Client: A tryptophan on one of the target's helices sits in the middle of the site my nanobody covers. The target is a cyclic-phosphate processing receiver domain-containing protein from the PVC group.

Target: MKKILMLEDSEGRLMAFRNAVSHLPNLELVVWHDAFQMMKELPEHLPTASLISLDHDLMPQKGATADPGSGLDVAGFLVKQKPVCSVIVHTTNFEKGWAMINELSYAKWDVHRAAPAGMGESWVLDSWLPMARRLLGFDREG

Starting nanobody: QVQLVESGGGLVQAGGSLRLSCAASGSLVSRNNVGWYRQAPGKQRELVAAIFRDGIAEYADSVKGRFTLSRDNAKNTVYLQMNSLKPEDTAVYYCNVPYRGGYWGQGTQVTVSS

The two are predicted to dock like this:
């Protein structure tokens, strides 16, 4: 069982991500919409994580007033942990994505970027999925 | 003791090109990620391009397709090739290495006349 840990709050992106991973065998996608909730639960999930994928910008959930944090908050948590898998930064926020990549890289995480580009969510299938397949080891045997 | 030095700025006509350099002694530029920022008068400094240790470069949307980063590790230098320059590219350009609190150069002025 491969497990992807994801920070993402966009319904359209999440639909695209779930569709993309349906092409991958024996995979669990665990999603958080809130950075602080993800950080609280990460100790439970990290030992079995196969890949982490992080957005930066989050909005409060409907009806909530609490700050959901950001991908940079999750990166700050991860830099204090032993690296266990590759990380994809998938934000349109160039400056904060740059900061996340640097922090994780200095802490010796294997970090990559799959930035949204083009129209709609096609980048998930065209850029993110090929990268995720490679980092999860699905491409080794064809 | 280690200093970043930008060079290559100047005055250029719209549509023209400039090549900026960011150099340092030692391995600071060759071993670290390097970002280029710009700051126009009265505006906040913005990141326009970054090159990572593995040689992959990323760009702000406003410069994508026009600016190209490259790294020469033997010279401990990063180059920013700026093509198809526009008046809105006018700014002081700074290189930055976000290592141990950050290293910054003094900046180099780019002025694009219409």
């Amino acid at each position: 069982m491969k497990k992807i840990l994801m920070l993402e709050d966009s319904e359209g992106r999440l639909m695209a991500f779930r569709n993309a991973v349906s092409h991958l065998p024996n995979l669990e996608l665990v999603v958080w919409h809130d950075a602080f909730q993800m950080m609280k639960e990460l100790p439970e999930h990290l030992p079995t994580a196969s890949l982490i994928s992080l957005d930066h910008d989050l909005m409060p959930q409907k009806g909530a007033t609490a700050d959901p944090g950001s991908g940079l908050d999750v990166a700050g948590f991860l830099v204090k942990q032993k690296p266990v898998c590759s990380v994809i930064v998938h934000t349109t926020n160039f400056e904060k994505g740059w900061a996340m990549i640097n922090e994780l890289s200095y802490a010796k995480w294997d970090v990559h970027r799959a930035a949204p580009a083009g129209m709609g969510e096609s980048w998930v299938l065209d850029s993110w999925l090929p990268m995720a397949r490679r980092l999860l080891g699905f491409d080794r045997e064809g | 003791q280690v200093q970043l030095v930008e060079s290559g700025g100047g005055l250029v006509q719209a549509g023209g090109s400039l090549r900026l350099s960011c150099a340092a002694s030692g391995s600071l530029v060759s071993r670290n990620n390097v970002g280029w920022y710009r700051q126009a008068p009265g505006k906040q400094r913005e990141l326009v391009a970054a090159i990572f240790r593995d040689g992959i470069a990323e760009y702000a949307d406003s410069v994508k397709g026009r600016f190209t980063l490259s790294r020469d590790n033997a010279k401990n230098t990063v180059y920013l090739q700026m093509n198809s320059l526009k008046p809105e590219d006018t700014a002081v350009y700074y290189c930055n290495v976000p290592y141990r609190g950050g290293y910054w150069g003094q900046g180099t002025q780019v002025t694009v006349s219409s």

Consultant: That is W98, numbering each chain sequentially. Every structure and binding effect here is computed, not measured. The binder's N33, L47, A50, F52 and P98 surround W98, while its L47, A50, E58 and A60 meet the target's F94.

Client: In the binder's CDR1, G35 only grazes the target's W98. What does G35S do?

Consultant: Predicted binding is reduced, and the variant has no reliable placement. Even serine may take up room that the tryptophan needs.

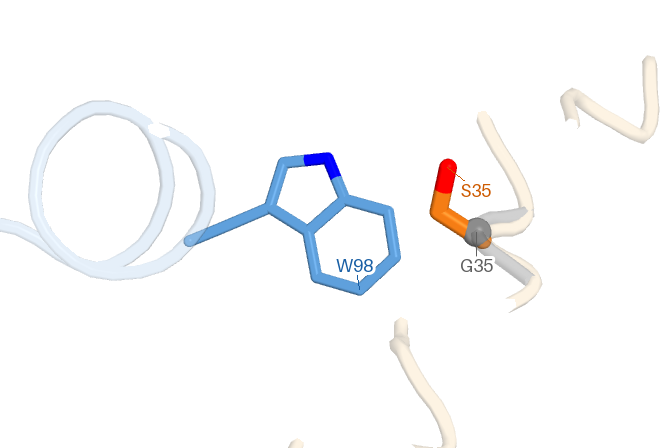
G35S beside target W98, with the old side chain gray, the new one orange and target residues blue. These views use one predicted model apiece and draw its polar contacts as dashes; the text follows the consensus of the predictions, so the two can differ.

Client: The binder's N33, also in CDR1, rests against W98. How about N33T?

Consultant: Computed binding goes down, with no dependable model of the complex. Threonine branches close to the backbone and may fit the ring less well.

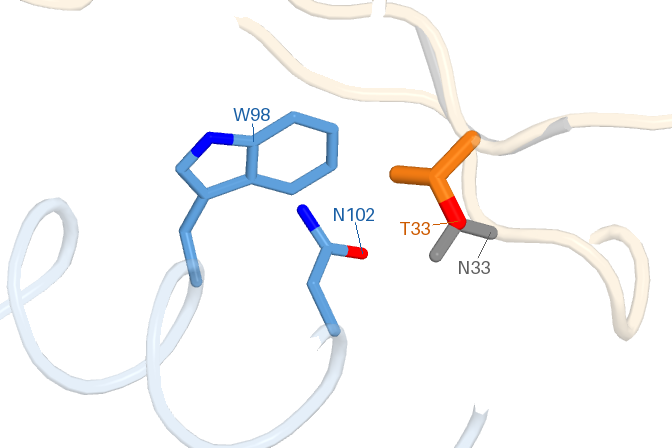
N33T with target W98 and N102.

Client: Take G35V/Y59A/Y99W. Besides G35, that changes Y59 in CDR2, which brushes the target's F94, and Y99 in CDR3, which has no lasting contact.

Consultant: This variant is expected to be a weaker binder, and its position is uncertain. Valine at 35 is a suspect, but the edits cannot be separated.

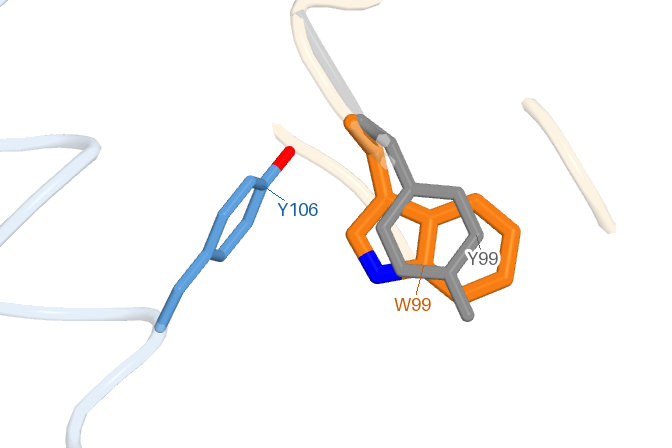
Y99W with target Y106.

Client: And G35W, setting a large ring where glycine skims W98?

Consultant: The modelled interaction gets weaker, and no convincing complex emerges. If serine is already too big, tryptophan probably crowds the same space.

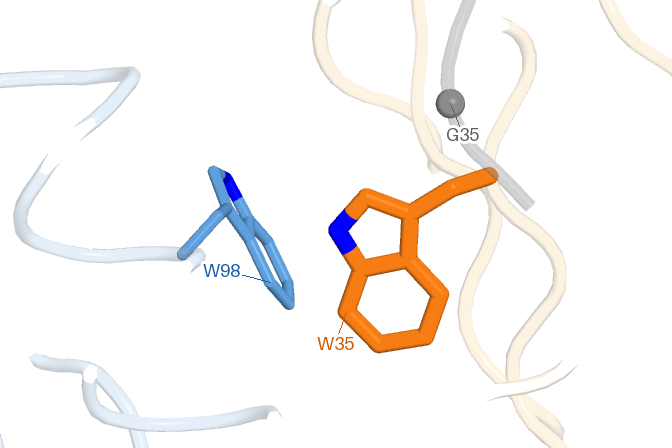
G35W with target W98.

Client: What about N32I/F52E/Y99M? The binder's N32 and Y99 have no regular partner, while its F52 in CDR2 lies against the target's W98 and I101.

Consultant: It is inferior by the score and has no trustworthy placement. Putting a charge against that hydrophobic patch could be costly, though the other edits may contribute.

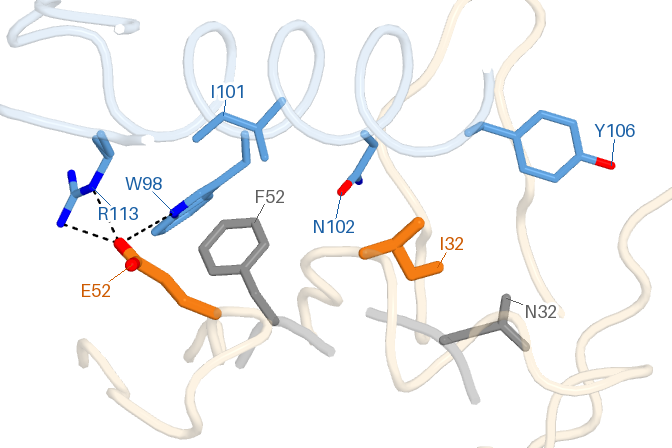
F52E and N32I with target W98, I101, N102, Y106 and R113.

Client: Suppose that unengaged CDR1 asparagine changes alone, as N32W.

Consultant: Predicted binding is essentially unchanged. The new ring reaches the target's Y106, but this peripheral contact seems to add little. The starting design remains the running best.

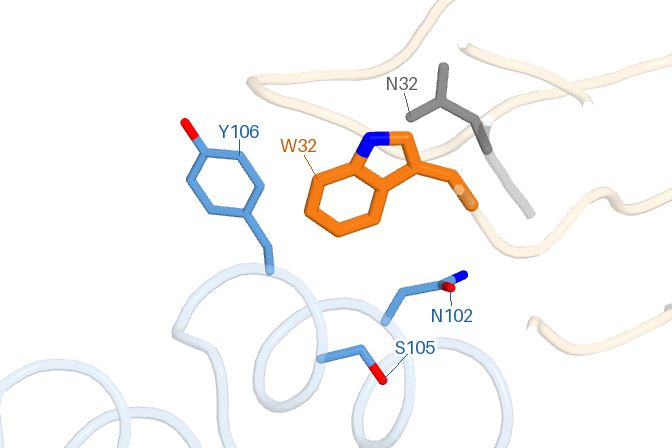
N32W with target N102, S105 and Y106.

Client: Consider R53H/Y59V/P98M. The binder's R53 has no consistent contact, Y59 brushes F94, and P98 in CDR3 sits against the target's W98 and N102.

Consultant: Computed binding stays about level, so the edits are not kept. H53 grazes the target's V111 and H112, V59 still brushes F94, and M98 keeps N102 but gives up W98. Small gains and losses may cancel.

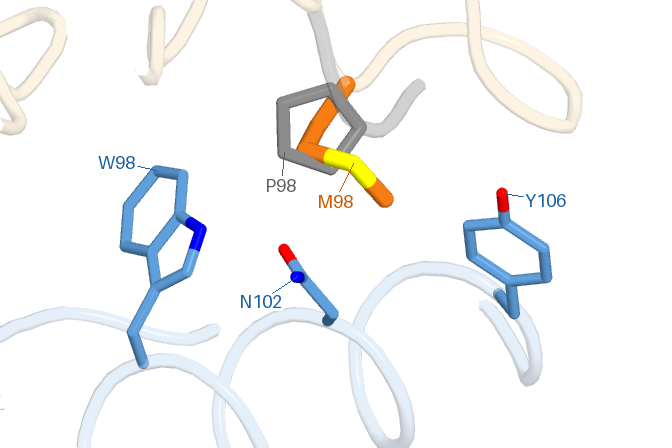
P98M with target W98, N102 and Y106.

Client: Does N33I, a hydrophobic replacement for the asparagine against W98, change things?

Consultant: Predicted binding is reduced, with no settled arrangement on the target. Isoleucine branches like threonine, which suggests that hydrophobicity cannot make up for an awkward shape.

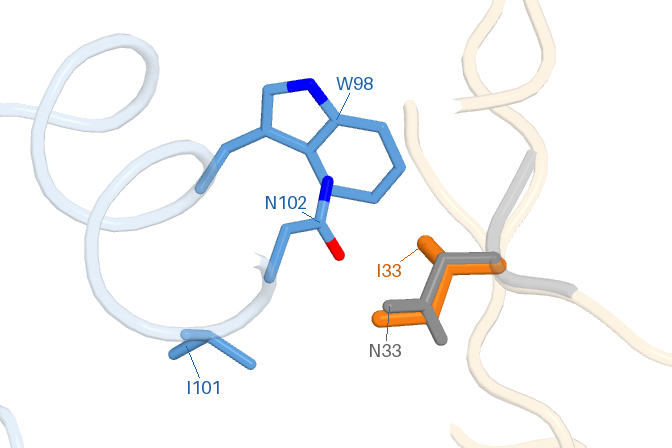
N33I with target W98, I101 and N102.

Client: The neighbouring V34 has only a glancing contact with W98. What happens with V34F?

Consultant: The modelled interaction is about as strong as before, and the contact stays marginal. This side chain usually points into the nanobody's core, so the target may hardly sense it.

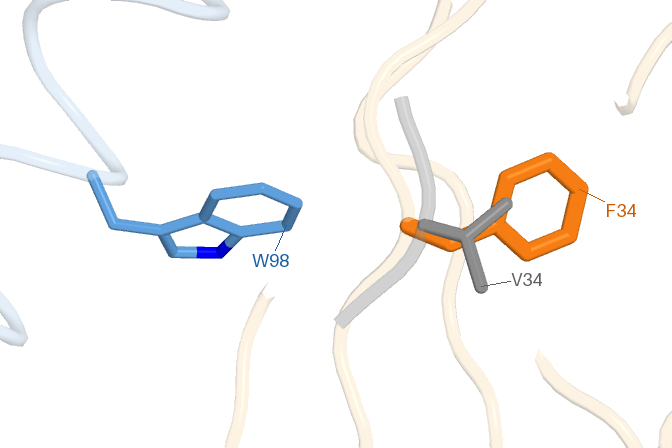
V34F with target W98.

Client: How does G35L fare, with leucine replacing the glycine at the edge of W98?

Consultant: Computed binding goes down, and the binder's placement is unreliable. Polar, aromatic and aliphatic replacements now behave alike, pointing to a lack of space.

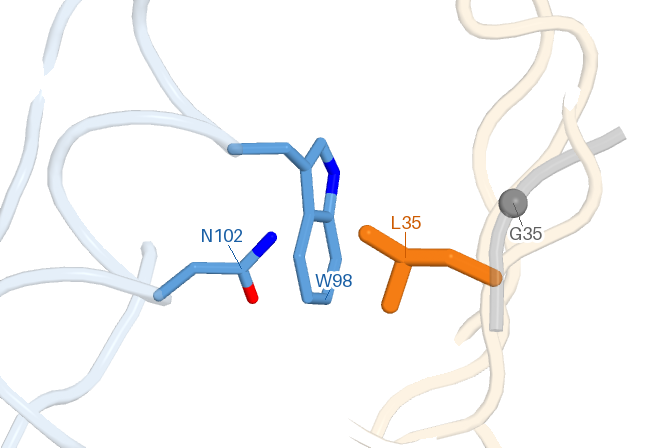
G35L with target W98 and N102.

Client: Now V34I/G35T/E58Q. V34 and G35 both skim W98, while E58 in CDR2 lies on F94 and forms a salt bridge with the target's R113.

Consultant: The variant is inferior by the score and yields no credible complex. Glutamine removes the charge that pairs with R113, but filling position 35 could explain the result by itself.

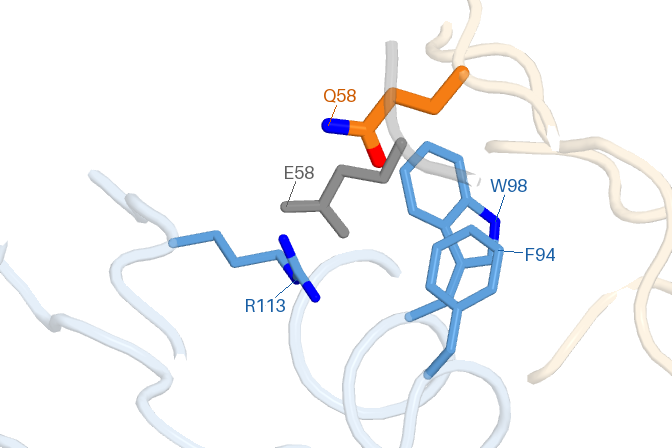
E58Q with target F94, W98 and R113.

Client: And N33V/A50T/P98N? All the original residues touch W98, with the binder's A50 also meeting F94 and its P98 meeting N102.

Consultant: It is expected to be a weaker binder, with its position left in doubt. So much changes around the tryptophan that no single edit can take the blame.

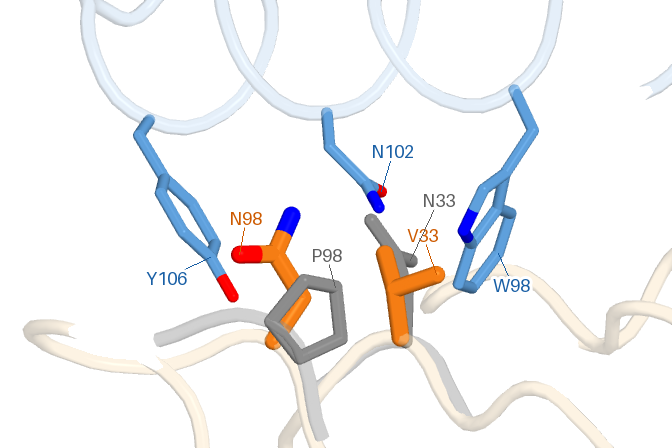
P98N and N33V with target W98, N102 and Y106.

Client: What if N33, against W98, becomes long and charged with N33K?

Consultant: The modelled interaction gets weaker, again without a reliable placement. Lysine is unbranched, but its flexible, charged tip may find no suitable partner here.

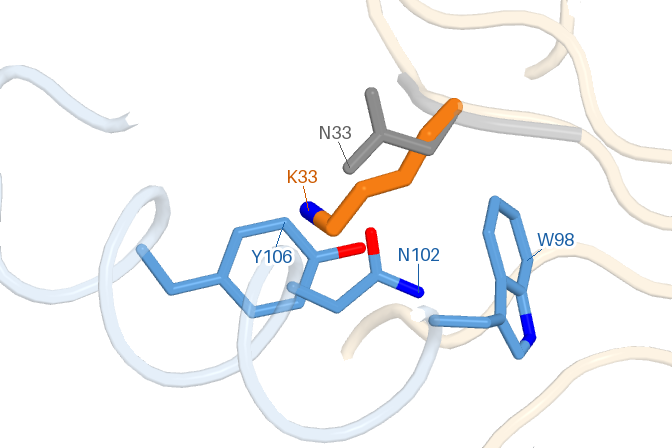
N33K with target W98, N102 and Y106.

Client: Y99 in CDR3 makes no steady contact. What comes of Y99P?

Consultant: Predicted binding is improved, and this variant becomes the running best. The binder's P99 and neighbouring R100 both settle against the target's Y106. Proline restricts the backbone and may hold the loop in a shape that suits that ring.

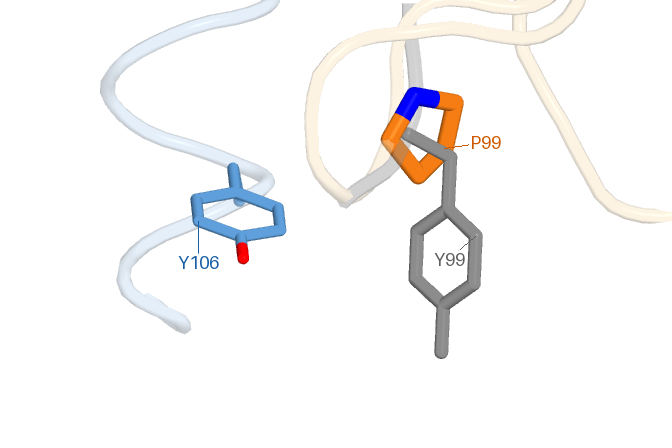
Y99P with target Y106.

Client: On that background, how does N33H do in place of the asparagine touching W98?

Consultant: Computed binding goes up sharply, giving a new running best. H33 contacts the target's W98, I101 and V111, and hydrogen-bonds to the V111 backbone. The binder's D54 now rests on H112 and hydrogen-bonds to it and to the R113 backbone, although A60 leaves F94 and R100 leaves Y106.

A flat ring with polar nitrogens can probably both fit beside the tryptophan and reach the target's strand, a combination that threonine, isoleucine and lysine lack.

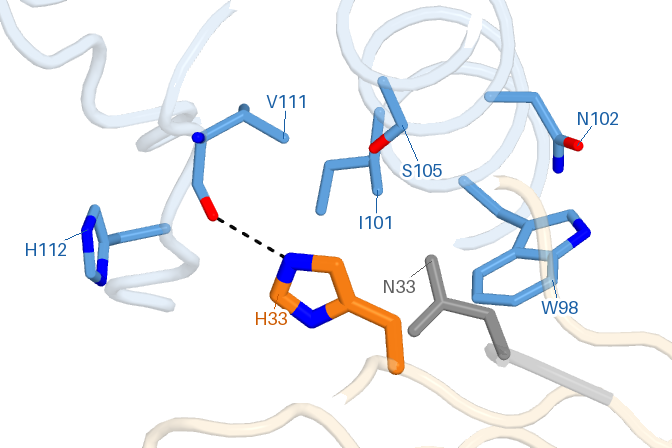
N33H with target W98, I101, N102, S105, V111 and H112.

Client: The binder's E58 still lies on F94 and pairs with R113. What about E58F?

Consultant: The modelled interaction gets much weaker. F58 meets the target's F94, E95 and W98, but its salt bridge is gone and the binder shifts. H33 loses its bond to V111, and L47 leaves F94 and E95. New contacts, including a salt bridge from D54 to R113, do not compensate. Glutamate likely helps hold the binder in register.

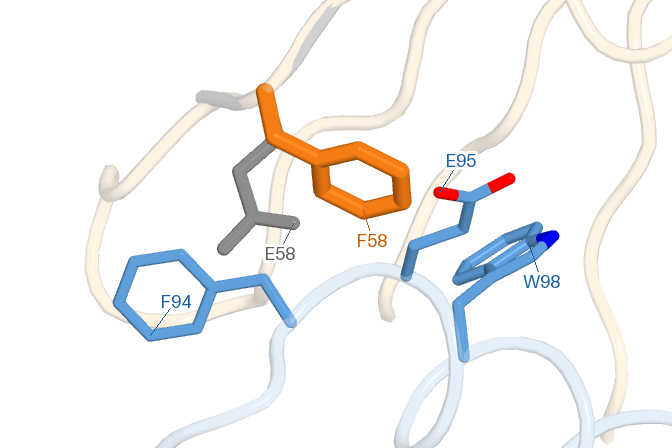
E58F with target F94, E95 and W98.

Client: Take V34L/R53K/R100Q. In the running best, V34 grazes W98, R53 rests on the target's H112 and forms a salt bridge with D110, and R100 brushes Y106.

Consultant: This variant is superior by the score and becomes the running best. L34 and K53 keep their predecessors' contacts, while Q100 has no steady partner. The binder's P98 trades W98 for S105, and L47 lets go of E95. These contacts do not clearly explain the gain, and no edit can be credited alone.

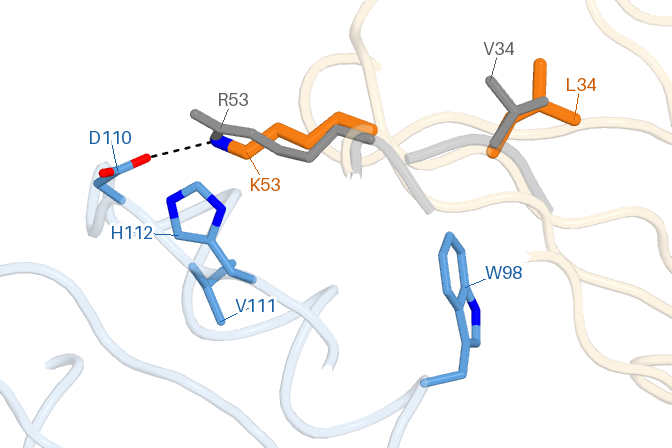
R53K and V34L with target W98, D110, V111 and H112.

Client: With those edits in place, G35 still just skims W98. What does G35T do?

Consultant: Predicted binding is greatly reduced. T35 does press against W98, but the binder moves. H33 loses V111, and the framework's Y37 loses a hydrogen bond to W98. L47 regains E95 and E58 adds contacts with W98 and R113, without making up the loss. Filling the space apparently pushes the surrounding residues out of position.

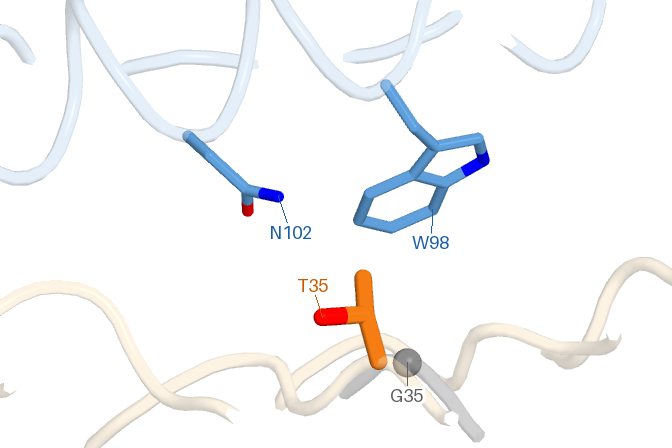
G35T with target W98 and N102.

Client: Which design is best overall?

Consultant: The one carrying N33H/V34L/R53K/Y99P/R100Q. It is expected to be a much stronger binder than the start, and its interface is modelled with confidence.

Final nanobody: QVQLVESGGGLVQAGGSLRLSCAASGSLVSRNHLGWYRQAPGKQRELVAAIFKDGIAEYADSVKGRFTLSRDNAKNTVYLQMNSLKPEDTAVYYCNVPPQGGYWGQGTQVTVSS

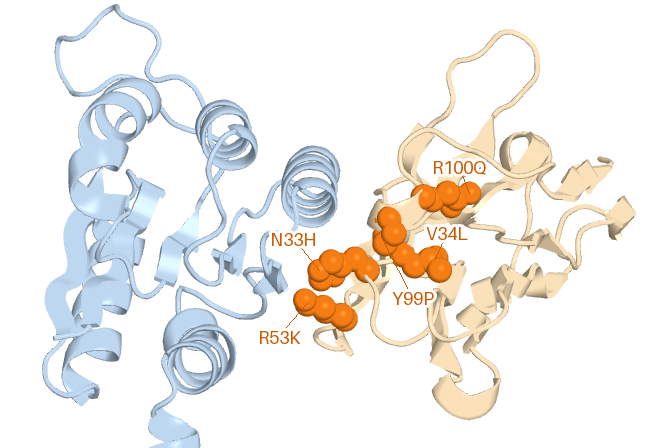
The whole final complex, with the target pale blue, the binder pale orange and side chains that differ from the start as orange spheres.

Client: So what does this target want from a binder?

Consultant: The predictions favor a close-fitting pocket for the target's W98 and F94, with hydrophobic L47, A50 and F52, a hydrogen bond from Y37, and glycine leaving room at 35. Histidine at 33 links that pocket to the V111 backbone.

Around it, they favor complementary charges, though only 58 was tested alone. The binder's E58 pairs with R113, K53 with D110, and D54 with R134 while also hydrogen-bonding to H112 and the R113 backbone. In CDR3, proline is preferred to tyrosine at 99, and P98 covers the target's N102 and S105.

They disfavor every side chain tried at 35, branched residues or lysine at 33, and trading the acid at 58 for an aromatic ring. Extra bulk at 32 or 34 brings no predicted gain by itself.